# Shaping an antibody against a BrnT family toxin

An aspartate at the very end of the target sequence puts a negative charge at the tip of a long loop. That tail forms part of the site studied here on a bacterial BrnT family toxin, and the binder is an antibody Fv.

Target sequence: MNFEWDSEKDVKNVKIHKLSFSTAKLVFNDPERMERFDRNHSDHEARYQTLGMVDEVLFVVYTERDDITRIISARLADKDERRIYYGNSKGDFAGWTKAD

Starting design: VH: QVQLVQSGAEVKKPGSSVKVSCKASGGSFSDHAISWVRQAPGQGLEYLGWILPLFNSTKYNEKFKGRVTITADKSTSTAYMELSSLRSEDTAVYYCARLFTGGGATRRGKTYWGQGTMVTVSS VL: DVVMTQSPLSLPVTLGQPASISCRSSQSVQNDNGEINLYWFQQRPGQSPRRLIYKGSNRASGVPDRFSGSGSGTDFTLKISRVEAEDVGVYYCMQKFQSPITFGQGTKLEIK

Predicted complex (target, then binder):
């Protein structure tokens, strides 16, 4: 598979958010996932935020390089982010866009 | 290699229902969306909907939402599409497919299509 | 729904000559990241469709380099630089940007 992550960040993410990166990567199998370019954290490599369904709507931060997806952080989507996700039939919604 | 094998051809009366199966083998089943697409004779492709079996998440083309039901059985790695209240214009070849293969943004996995199931609706 | 309009619907081509198929969408199928959610499929007679092009211009595995996709926004083109006998079939564009997924009407490529 084409995923990687920092193992110490994964352990921390499980402690804080009860969510492993091995689970979080499943958002990329959601045909309806939404994404947004992370302008505040993309000064030396492109970073993206994505909303995708894995049992619940997750908020996942990732980068891509050389056909590898690096997961940076993951958590449950908040109320506003869930609303954004459920607007995905329109392609674009509330500053987010349909991924692909 | 993923393979998608569909159930055989069916002849149906108007007003009845049909349920087409799609058995997957050679890979992970539950974490990949299965799409359903049909093609009427001499016509183009028409999208029906998809299911993600892991969570039974579905999305339907609104044209069919009142008549189409897509389900999955994880224990048999089989997806199903049921179309009710059949009309003659529902005569088509019905395909299951994996059109959205996961992974990095630029490295897409292969797409896989079933062999198709001819459904004929005639009085 | 996003309407995908192909032209021509019938395309007779002499062996070895180029072919060009147009696909126009009723709305943009390019996302805010600049990615094009536009695909091309080929259906040979009696076969299931297969993917030729993904994300507007990327050839799928096993697709000969005589096939190329281009375009942006709402206007897309599939080109075959030199048509071979095995290229006979129907070609479809597809968008995945908005729900529902929609296909063009198809372009039937024939050898004349």
């Amino acid at each position: 598979m084409n995923f990687e992550w920092d193992s110490e960040k994964d352990v921390k993410n499980v402690k804080i958010h009860k969510l492993s990166f091995s689970t979080a990567k499943l958002v990329f199998n959601d045909p309806e996932r939404m994404e947004r370019f992370d302008r505040n954290h993309s000064d030396h490599e492109a970073r993206y935020q994505t909303l995708g369904m894995v049992d619940e709507v997750l908020f996942v931060v990732y980068t891509e390089r050389d056909d590898i997806t690096r997961i940076i952080s993951a958590r449950l989507a908040d109320k506003d982010e869930r609303r954004i996700y459920y607007g995905n039939s329109k392609g674009d919604f509330a500053g987010w866009t349909k991924a692909d | 290699q993923v393979q998608l094998v569909q159930s055989g051809a069916e002849v149906k009366k108007p007003g009845s229902s049909v349920k087409v199966s799609c058995k997957a083998s050679g890979g992970s089943f539950s974490d990949h969306a299965i799409s359903w697409v049909r093609q009427a004779p001499g016509q183009g492709l028409e999208y029906l909907g998809w299911i993600l079996p892991l969570f039974n998440s579905t999305k339907y083309n609104e044209k069919f939402k009142g008549r189409v039901t897509i389900t999955a059985d994880k224990s048999t790695s089989t997806a199903y599409m049921e179309l009710s209240s059949l009309r003659s214009e529902d005569t088509a070849v019905y395909y299951c497919a994996r059109l959205f293969t996961g992974g990095g943004a630029t490295r897409r996995g292969k797409t896989y299509w079933g062999q198709g199931t001819m459904v004929t609706v005639s009085s | 729904d996003v309407v995908m309009t192909q032209s021509p619907l019938s395309l007779p081509v002499t062996l070895g000559q180029p072919a060009s198929i147009s696909c126009r969408s009723s709305q943009s199928v390019q996302n805010d990241n600049g990615e094009i959610n536009l695909y091309w499929f080929q259906q040979r007679p009696g076969q299931s469709p297969r993917r030729l092009i993904y994300k507007g211009s990327n050839r799928a595995s096993g697709v000969p380099d005589r096939f190329s996709g281009s375009g942006s926004g709402t206007d897309f083109t599939l080109k075959i630089s030199r048509v071979e006998a095995e290229d006979v079939g129907v070609y479809y564009c597809m968008q995945k940007f908005q729900s529902p997924i929609t296909f063009g009407q198809g372009t039937k490529l024939e050898i004349k």

Antibody residues carry H: for the heavy chain or L: for the light, numbered sequentially along each; target residues have no prefix. Every structure, gain and loss described here is a computational estimate, not a measurement. Each variant is made from and compared with the working design, the best so far.

## Variant 1

H:Phe55 rests on Val54 and Asp55, H:Gly102 grazes Phe28 and Asn29, and L:Asp32 lies near the similarly charged Asp92. Is a variant with H:Phe55Ile, H:Gly102Asp and L:Asp32Gly better, worse or the same?

Worse, by prediction, with no reliable pose. Any relief of charge repulsion may be outweighed by lost aromatic packing or crowding at H:102.

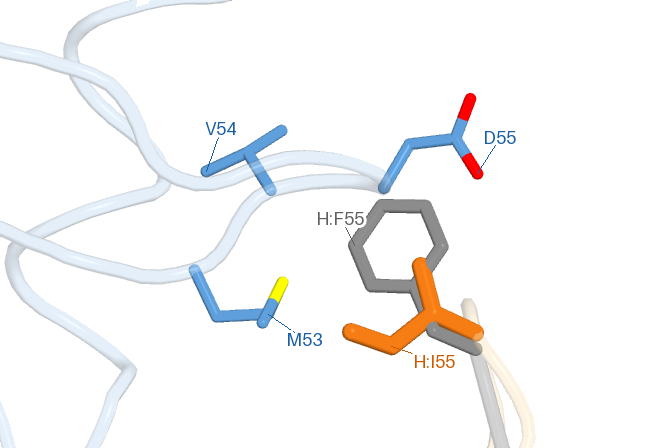
H:Phe55Ile overlaid on the earlier pose near Met53, Val54 and Asp55, with the old side chain gray, the new orange and target residues blue. The close-ups each come from a single predicted structure, whose polar contacts are dashed; the text follows the consensus of the predictions, so the two can differ.

## Variant 2

L:Lys96 forms a salt bridge with Asp100, the H:Ala105 backbone hydrogen-bonds to Glu64, and H:Gly102 skims Phe28 and Asn29. Do H:Gly102Glu, H:Ala105Ser and L:Lys96Gln compromise recognition?

Yes, predicted recognition suffers, and the pose is uncertain. Adding an acid while removing a positive charge plausibly suits this acidic surface poorly.

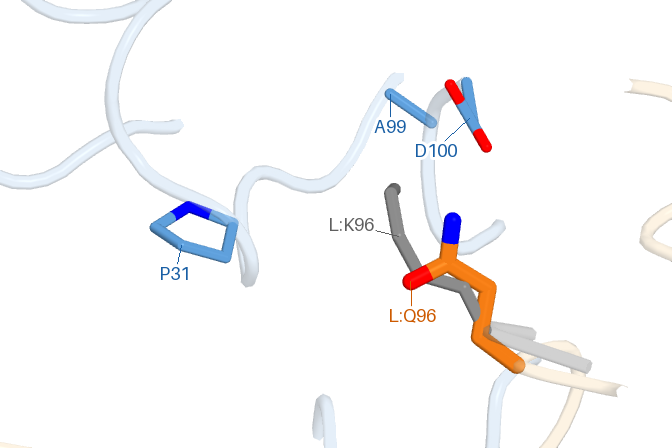
L:Lys96Gln overlaid on the earlier pose near Pro31, Ala99 and Asp100.

## Variant 3

In CDR-L1, L:Asn31 lies against Thr97, L:Asn37 brushes Lys98 and Ala99, and L:Asn33 has no regular partner. How would L:Asn31Gln, L:Asn33Met and L:Asn37Glu change the interaction?

They are predicted to weaken it greatly, leaving no dependable placement. Longer side chains may fit badly beside the target's tail.

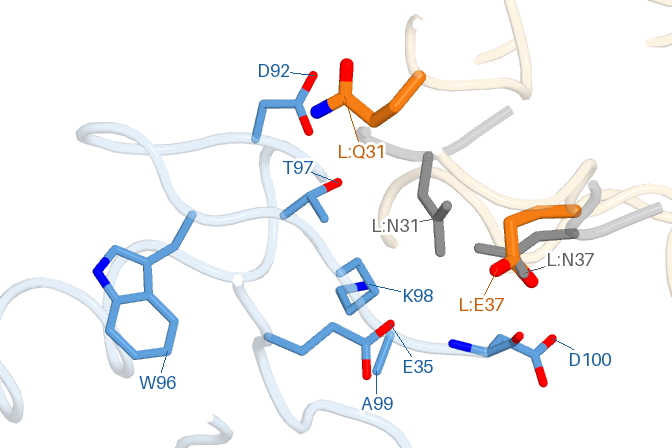
L:Asn31Gln and L:Asn37Glu overlaid on the earlier pose near Thr97, Lys98 and Ala99.

## Variant 4

H:Arg107 pairs with Asp67, and L:Ser99 hydrogen-bonds to Glu32. How does a variant with H:Arg107Gly and L:Ser99Arg compare with the working design?

It is computed to be worse, so the starting design stays. The pose is too uncertain to show which mutation is responsible.

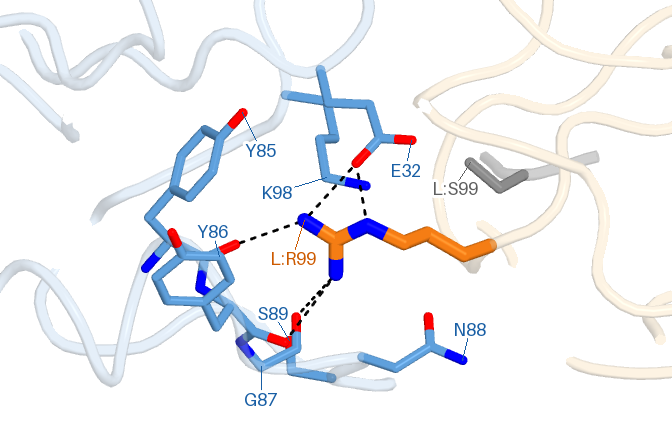
L:Ser99Arg with nearby target residues including Glu32 and Lys98.

## Variant 5

H:Ala105 bonds to Glu64 through its backbone, and L:Lys96 pairs with Asp100. Do H:Ala105Gly and L:Lys96Arg compromise recognition?

No, predicted recognition improves, and both mutations carry forward. In a shifted pose, the H:Gly105 backbone also reaches Thr69, while L:Arg96 hydrogen-bonds to the Pro31 backbone and leans on Lys98. H:Arg107 gains salt bridges to Glu35 and Glu64, which may outweigh losing the L:96 salt bridge and the L:Ser99 bond to Glu32.

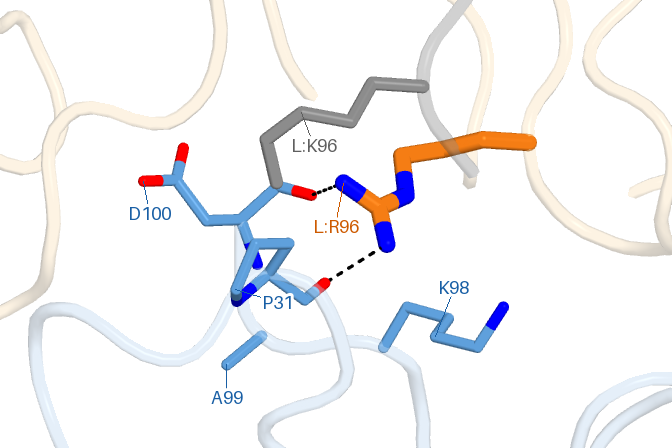
L:Lys96Arg beside Pro31, Lys98, Ala99 and Asp100.

## Variant 6

In CDR-H3, H:Thr101 only grazes Met1 and Asp100, and H:Thr106 just reaches Glu64. How would H:Thr101Lys and H:Thr106Arg change the interaction?

They are expected to strengthen it, and both are kept. The H:Lys101 backbone bonds to Asp100. H:Arg106 pairs with Glu35, lies against Tyr48 and Tyr62, and bonds to Glu64 through its backbone, taking over this patch from H:Arg107. Arginine's flat, charged tip probably suits this mix of acids and aromatic rings.

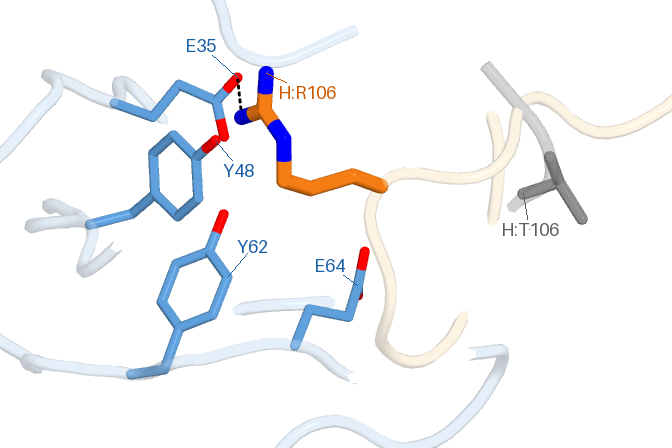
H:Thr106Arg among Glu35, Tyr48, Tyr62 and Glu64, with the old binder overlaid on the new pose.

## Variant 7

Backbone hydrogen bonds link H:Lys101 to Asp100 and H:Gly105 to Glu64 and Thr69, while H:Arg107 pairs with Asp67. Are H:Lys101Ser, H:Gly105Ala and H:Arg107Gly together better, worse or the same?

Better, as modelled, and this becomes the working design. H:Ser101 adds a side-chain hydrogen bond to Asp100. H:105 and H:107 give up their bonds, but the H:Gly103 backbone now engages Phe28 and Arg33. The loop seems to settle differently, making the Asp67 salt bridge dispensable here.

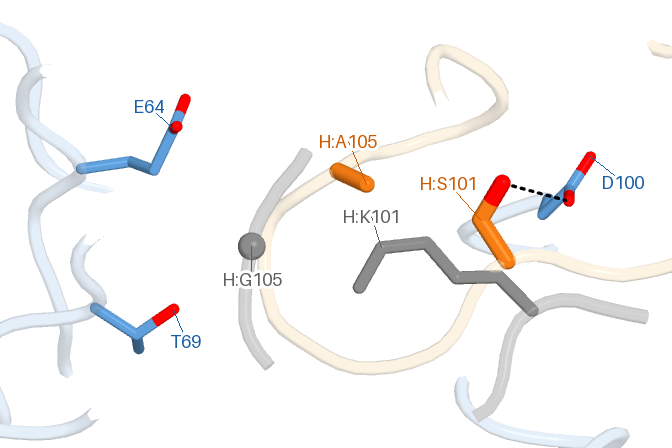
H:Lys101Ser and H:Gly105Ala with Glu64, Thr69 and Asp100.

## Variant 8

H:Phe100 rests on Pro31 and Asp100, L:Arg96 bonds to both their backbones, and H:Gly103 bonds to Phe28 and Arg33. Do H:Phe100His, H:Gly103Arg and L:Arg96Leu compromise recognition?

Yes, predicted recognition falls sharply. The pose shifts: H:His100 keeps its partners, but H:Arg103 moves against Phe3 and L:Leu96 scarcely meets the tail. Lost hydrogen bonds at these last two positions are the likely cost.

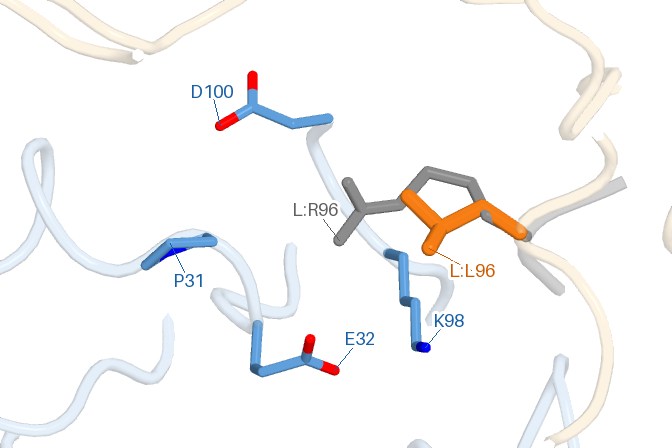
L:Arg96Leu beside Pro31, Glu32, Lys98 and Asp100.

## Variant 9

H:Phe55 now sits against Leu26. L:Asn37 bonds to Thr97 and the Lys98 backbone, and L:Arg96 to the Pro31 and Asp100 backbones. How would H:Phe55Ile, L:Asn37Asp and L:Arg96Glu change the interaction?

They are predicted to weaken it severely, with no trustworthy pose. Carboxylates cannot donate hydrogen bonds to backbone carbonyls, and these two may also repel Asp100.

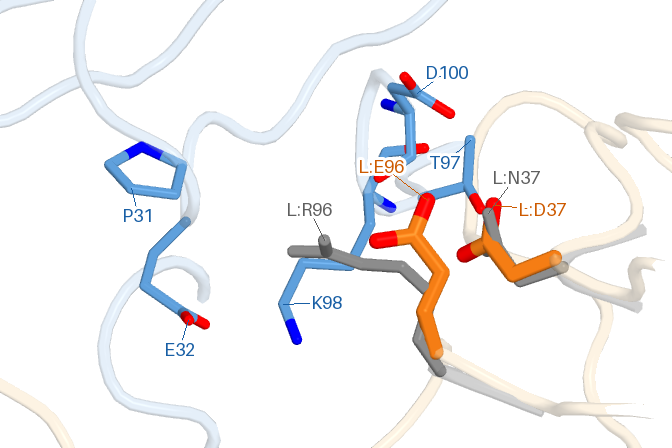
L:Arg96Glu and L:Asn37Asp overlaid on the earlier pose near Pro31, Thr97, Lys98 and Asp100.

## Variant 10

The H:Gly103 backbone holds Phe28 and Arg33, and L:Lys55 bonds to the Lys98 and Ala99 backbones. Is a variant with H:Gly103Trp and L:Lys55Asp better, worse or the same?

Far worse, by prediction, and its placement is unresolved. Tryptophan may obstruct a close backbone approach, while aspartate removes a hydrogen-bond donor near the tail.

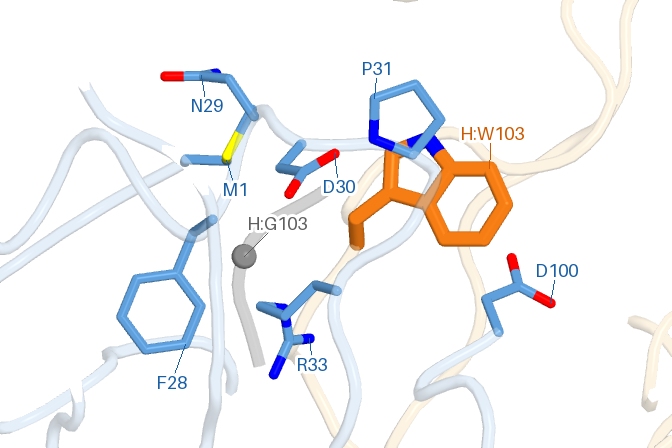
H:Gly103Trp overlaid on the earlier pose near Phe28, Asn29 and Arg33.

## Variant 11

H:Arg106 forms salt bridges with Glu35 and Glu64 and contacts Tyr48 and Tyr62; L:Arg96 links Pro31 and Asp100. Do H:Arg106Thr and L:Arg96Lys, which restore starting residues, compromise recognition?

Yes, the computed loss is large, and no clear pose emerges. Threonine cannot form those salt bridges, and lysine offers fewer hydrogen bonds than arginine; either or both could matter.

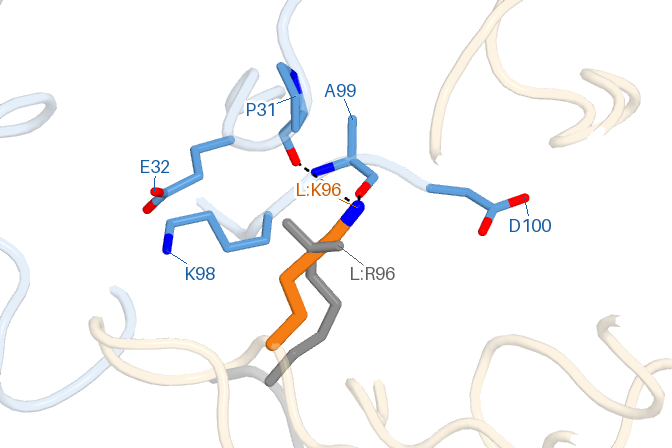
L:Arg96Lys beside Pro31, Glu32, Lys98 and Asp100.

## Variant 12

H:Gly104 lightly contacts Phe28, Arg33, Tyr62, Glu64 and Thr69, while H:Arg106 spans Glu35 and Glu64. How would H:Gly104Pro and H:Arg106Lys change the interaction?

They are expected to weaken it greatly. H:Pro104 presses against Tyr62 and Glu64, but H:Lys106 merely brushes Glu64. Positive charge alone may be insufficient, or rigid proline may misdirect the loop.

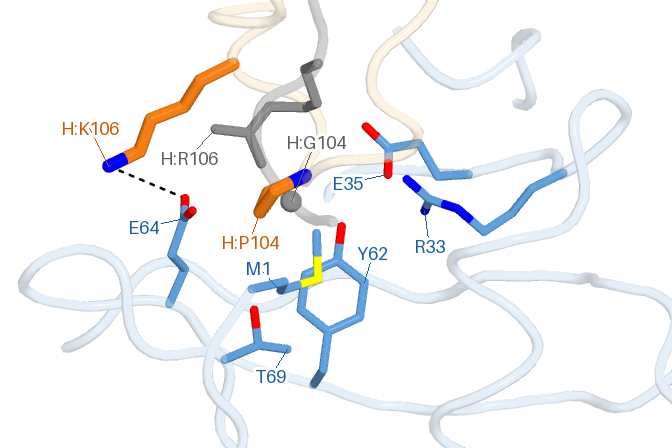
H:Arg106Lys and H:Gly104Pro near Glu35, Tyr62 and Glu64, with the old binder overlaid on the new pose.

## Variant 13

Variant 7 is still the working design, with H:Gly104 loosely touching Arg33 and nearby residues, and L:Ser99 grazing Glu32 and Lys98. Are H:Gly104Tyr and L:Ser99Trp together better, worse or the same?

Better, by prediction, and both carry forward. Their own contacts do not explain it: H:Tyr104 only skims Met1 and Arg33, and L:Trp99 skims Glu32. The benefit may be indirect, as H:Arg106 gains a backbone bond to Ala99 and L:Asn31 and L:Asp32 engage Phe93, although the H:Gly103 bond to Arg33 is among the losses.

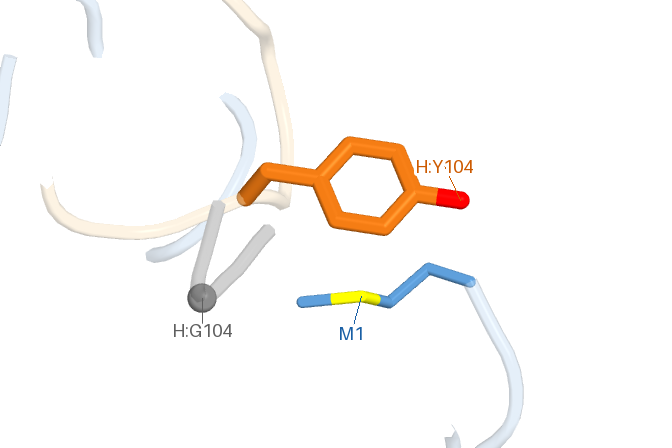
H:Gly104Tyr beside Met1, with the old binder overlaid on the new pose.

## Variant 14

The H:Asp31 backbone bonds to Asn29, and L:Phe97 lies against Phe93. Do H:Asp31Ser and L:Phe97Glu compromise recognition?

Yes, modelled recognition drops steeply. H:Ser31 keeps the backbone bond, and L:Glu97 pairs with Lys90. That salt bridge apparently cannot offset the lost aromatic contact and the withdrawal of CDR-H2 from Leu26 and Asn29.

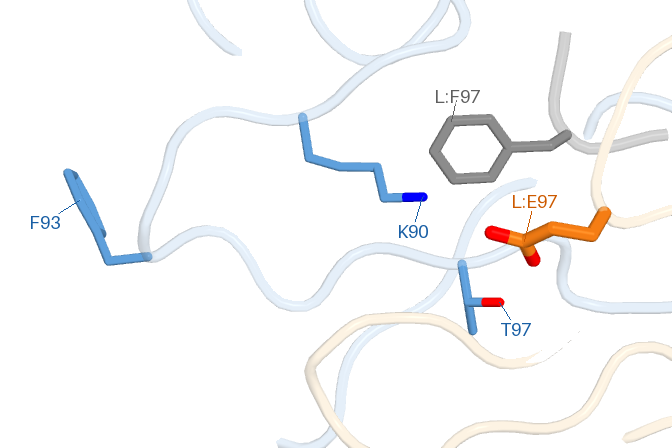
L:Phe97Glu with Lys90, Phe93 and Thr97.

## Variant 15

H:Phe100 touches Pro31 and Asp100; L:Asn31 rests on Phe93 and bonds to the Gly95 and Trp96 backbones. How would H:Phe100Tyr and L:Asn31Leu change the interaction?

They are predicted to weaken it greatly. H:Tyr100 retains only Pro31, L:Leu31 meets Thr97 instead, and CDR-H2 again loses packing. Leucine's inability to replace the amide's hydrogen bonds probably contributes, though tyrosine's hydroxyl may also interfere.

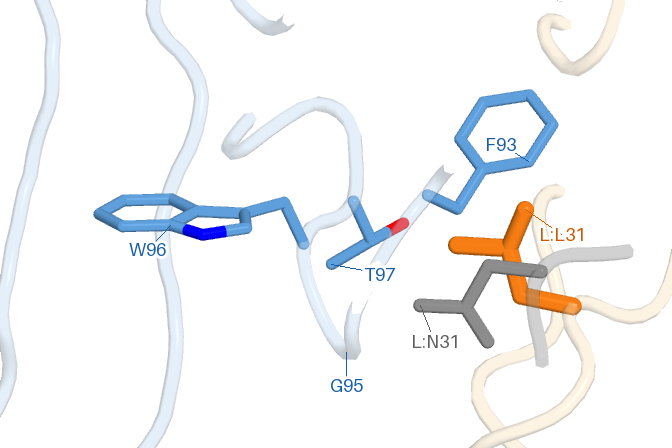
L:Asn31Leu with Phe93, Gly95, Trp96 and Thr97.

## The resulting design

Variant 13 is the overall best, predicted to be far better than the start. Its net mutations are H:Thr101Ser, H:Gly104Tyr, H:Thr106Arg, H:Arg107Gly, L:Lys96Arg and L:Ser99Trp.

Final design: VH: QVQLVQSGAEVKKPGSSVKVSCKASGGSFSDHAISWVRQAPGQGLEYLGWILPLFNSTKYNEKFKGRVTITADKSTSTAYMELSSLRSEDTAVYYCARLFSGGYARGRGKTYWGQGTMVTVSS VL: DVVMTQSPLSLPVTLGQPASISCRSSQSVQNDNGEINLYWFQQRPGQSPRRLIYKGSNRASGVPDRFSGSGSGTDFTLKISRVEAEDVGVYYCMQRFQWPITFGQGTKLEIK

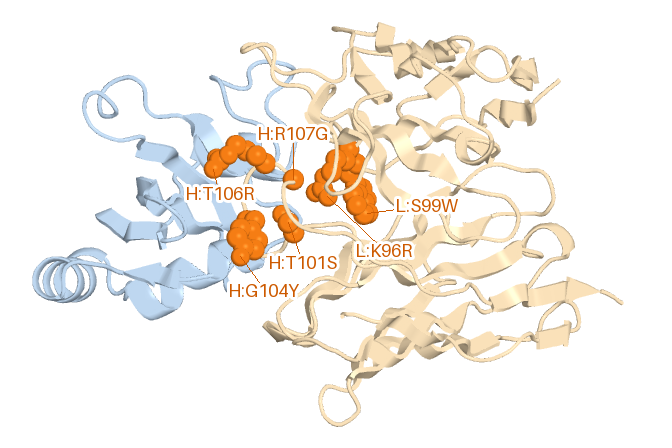
The whole final complex, with the target pale blue, the binder pale orange and side chains that differ from the start as orange spheres.

## What this target wants

Because the mutations come in groups, preferences at single positions are inferences. The predictions favor arginine at H:106, bridging Glu35 and Glu64 against Tyr48, and at L:96, joining Glu32 to the Pro31 and Asp100 backbones. They also favor hydrogen-bonding side chains along the tail: H:Ser101 at Asp100, asparagines at L:31 and L:37, and lysine at L:55.

Aromatic packing supports this modelled network, with H:Trp50 and H:Phe100 on Pro31, H:Phe55 on Leu26 and Val54, and L:Phe97 on Phe93. Large rings are accommodated at H:104 and L:99, whereas glycine appears to suit H:103, whose backbone meets Phe28.

The predictions argue against bulk at H:103, new acids at H:102 or facing the tail, leucines in place of hydrogen-bond donors, and replacing either H:Arg106 or L:Arg96, even with lysine.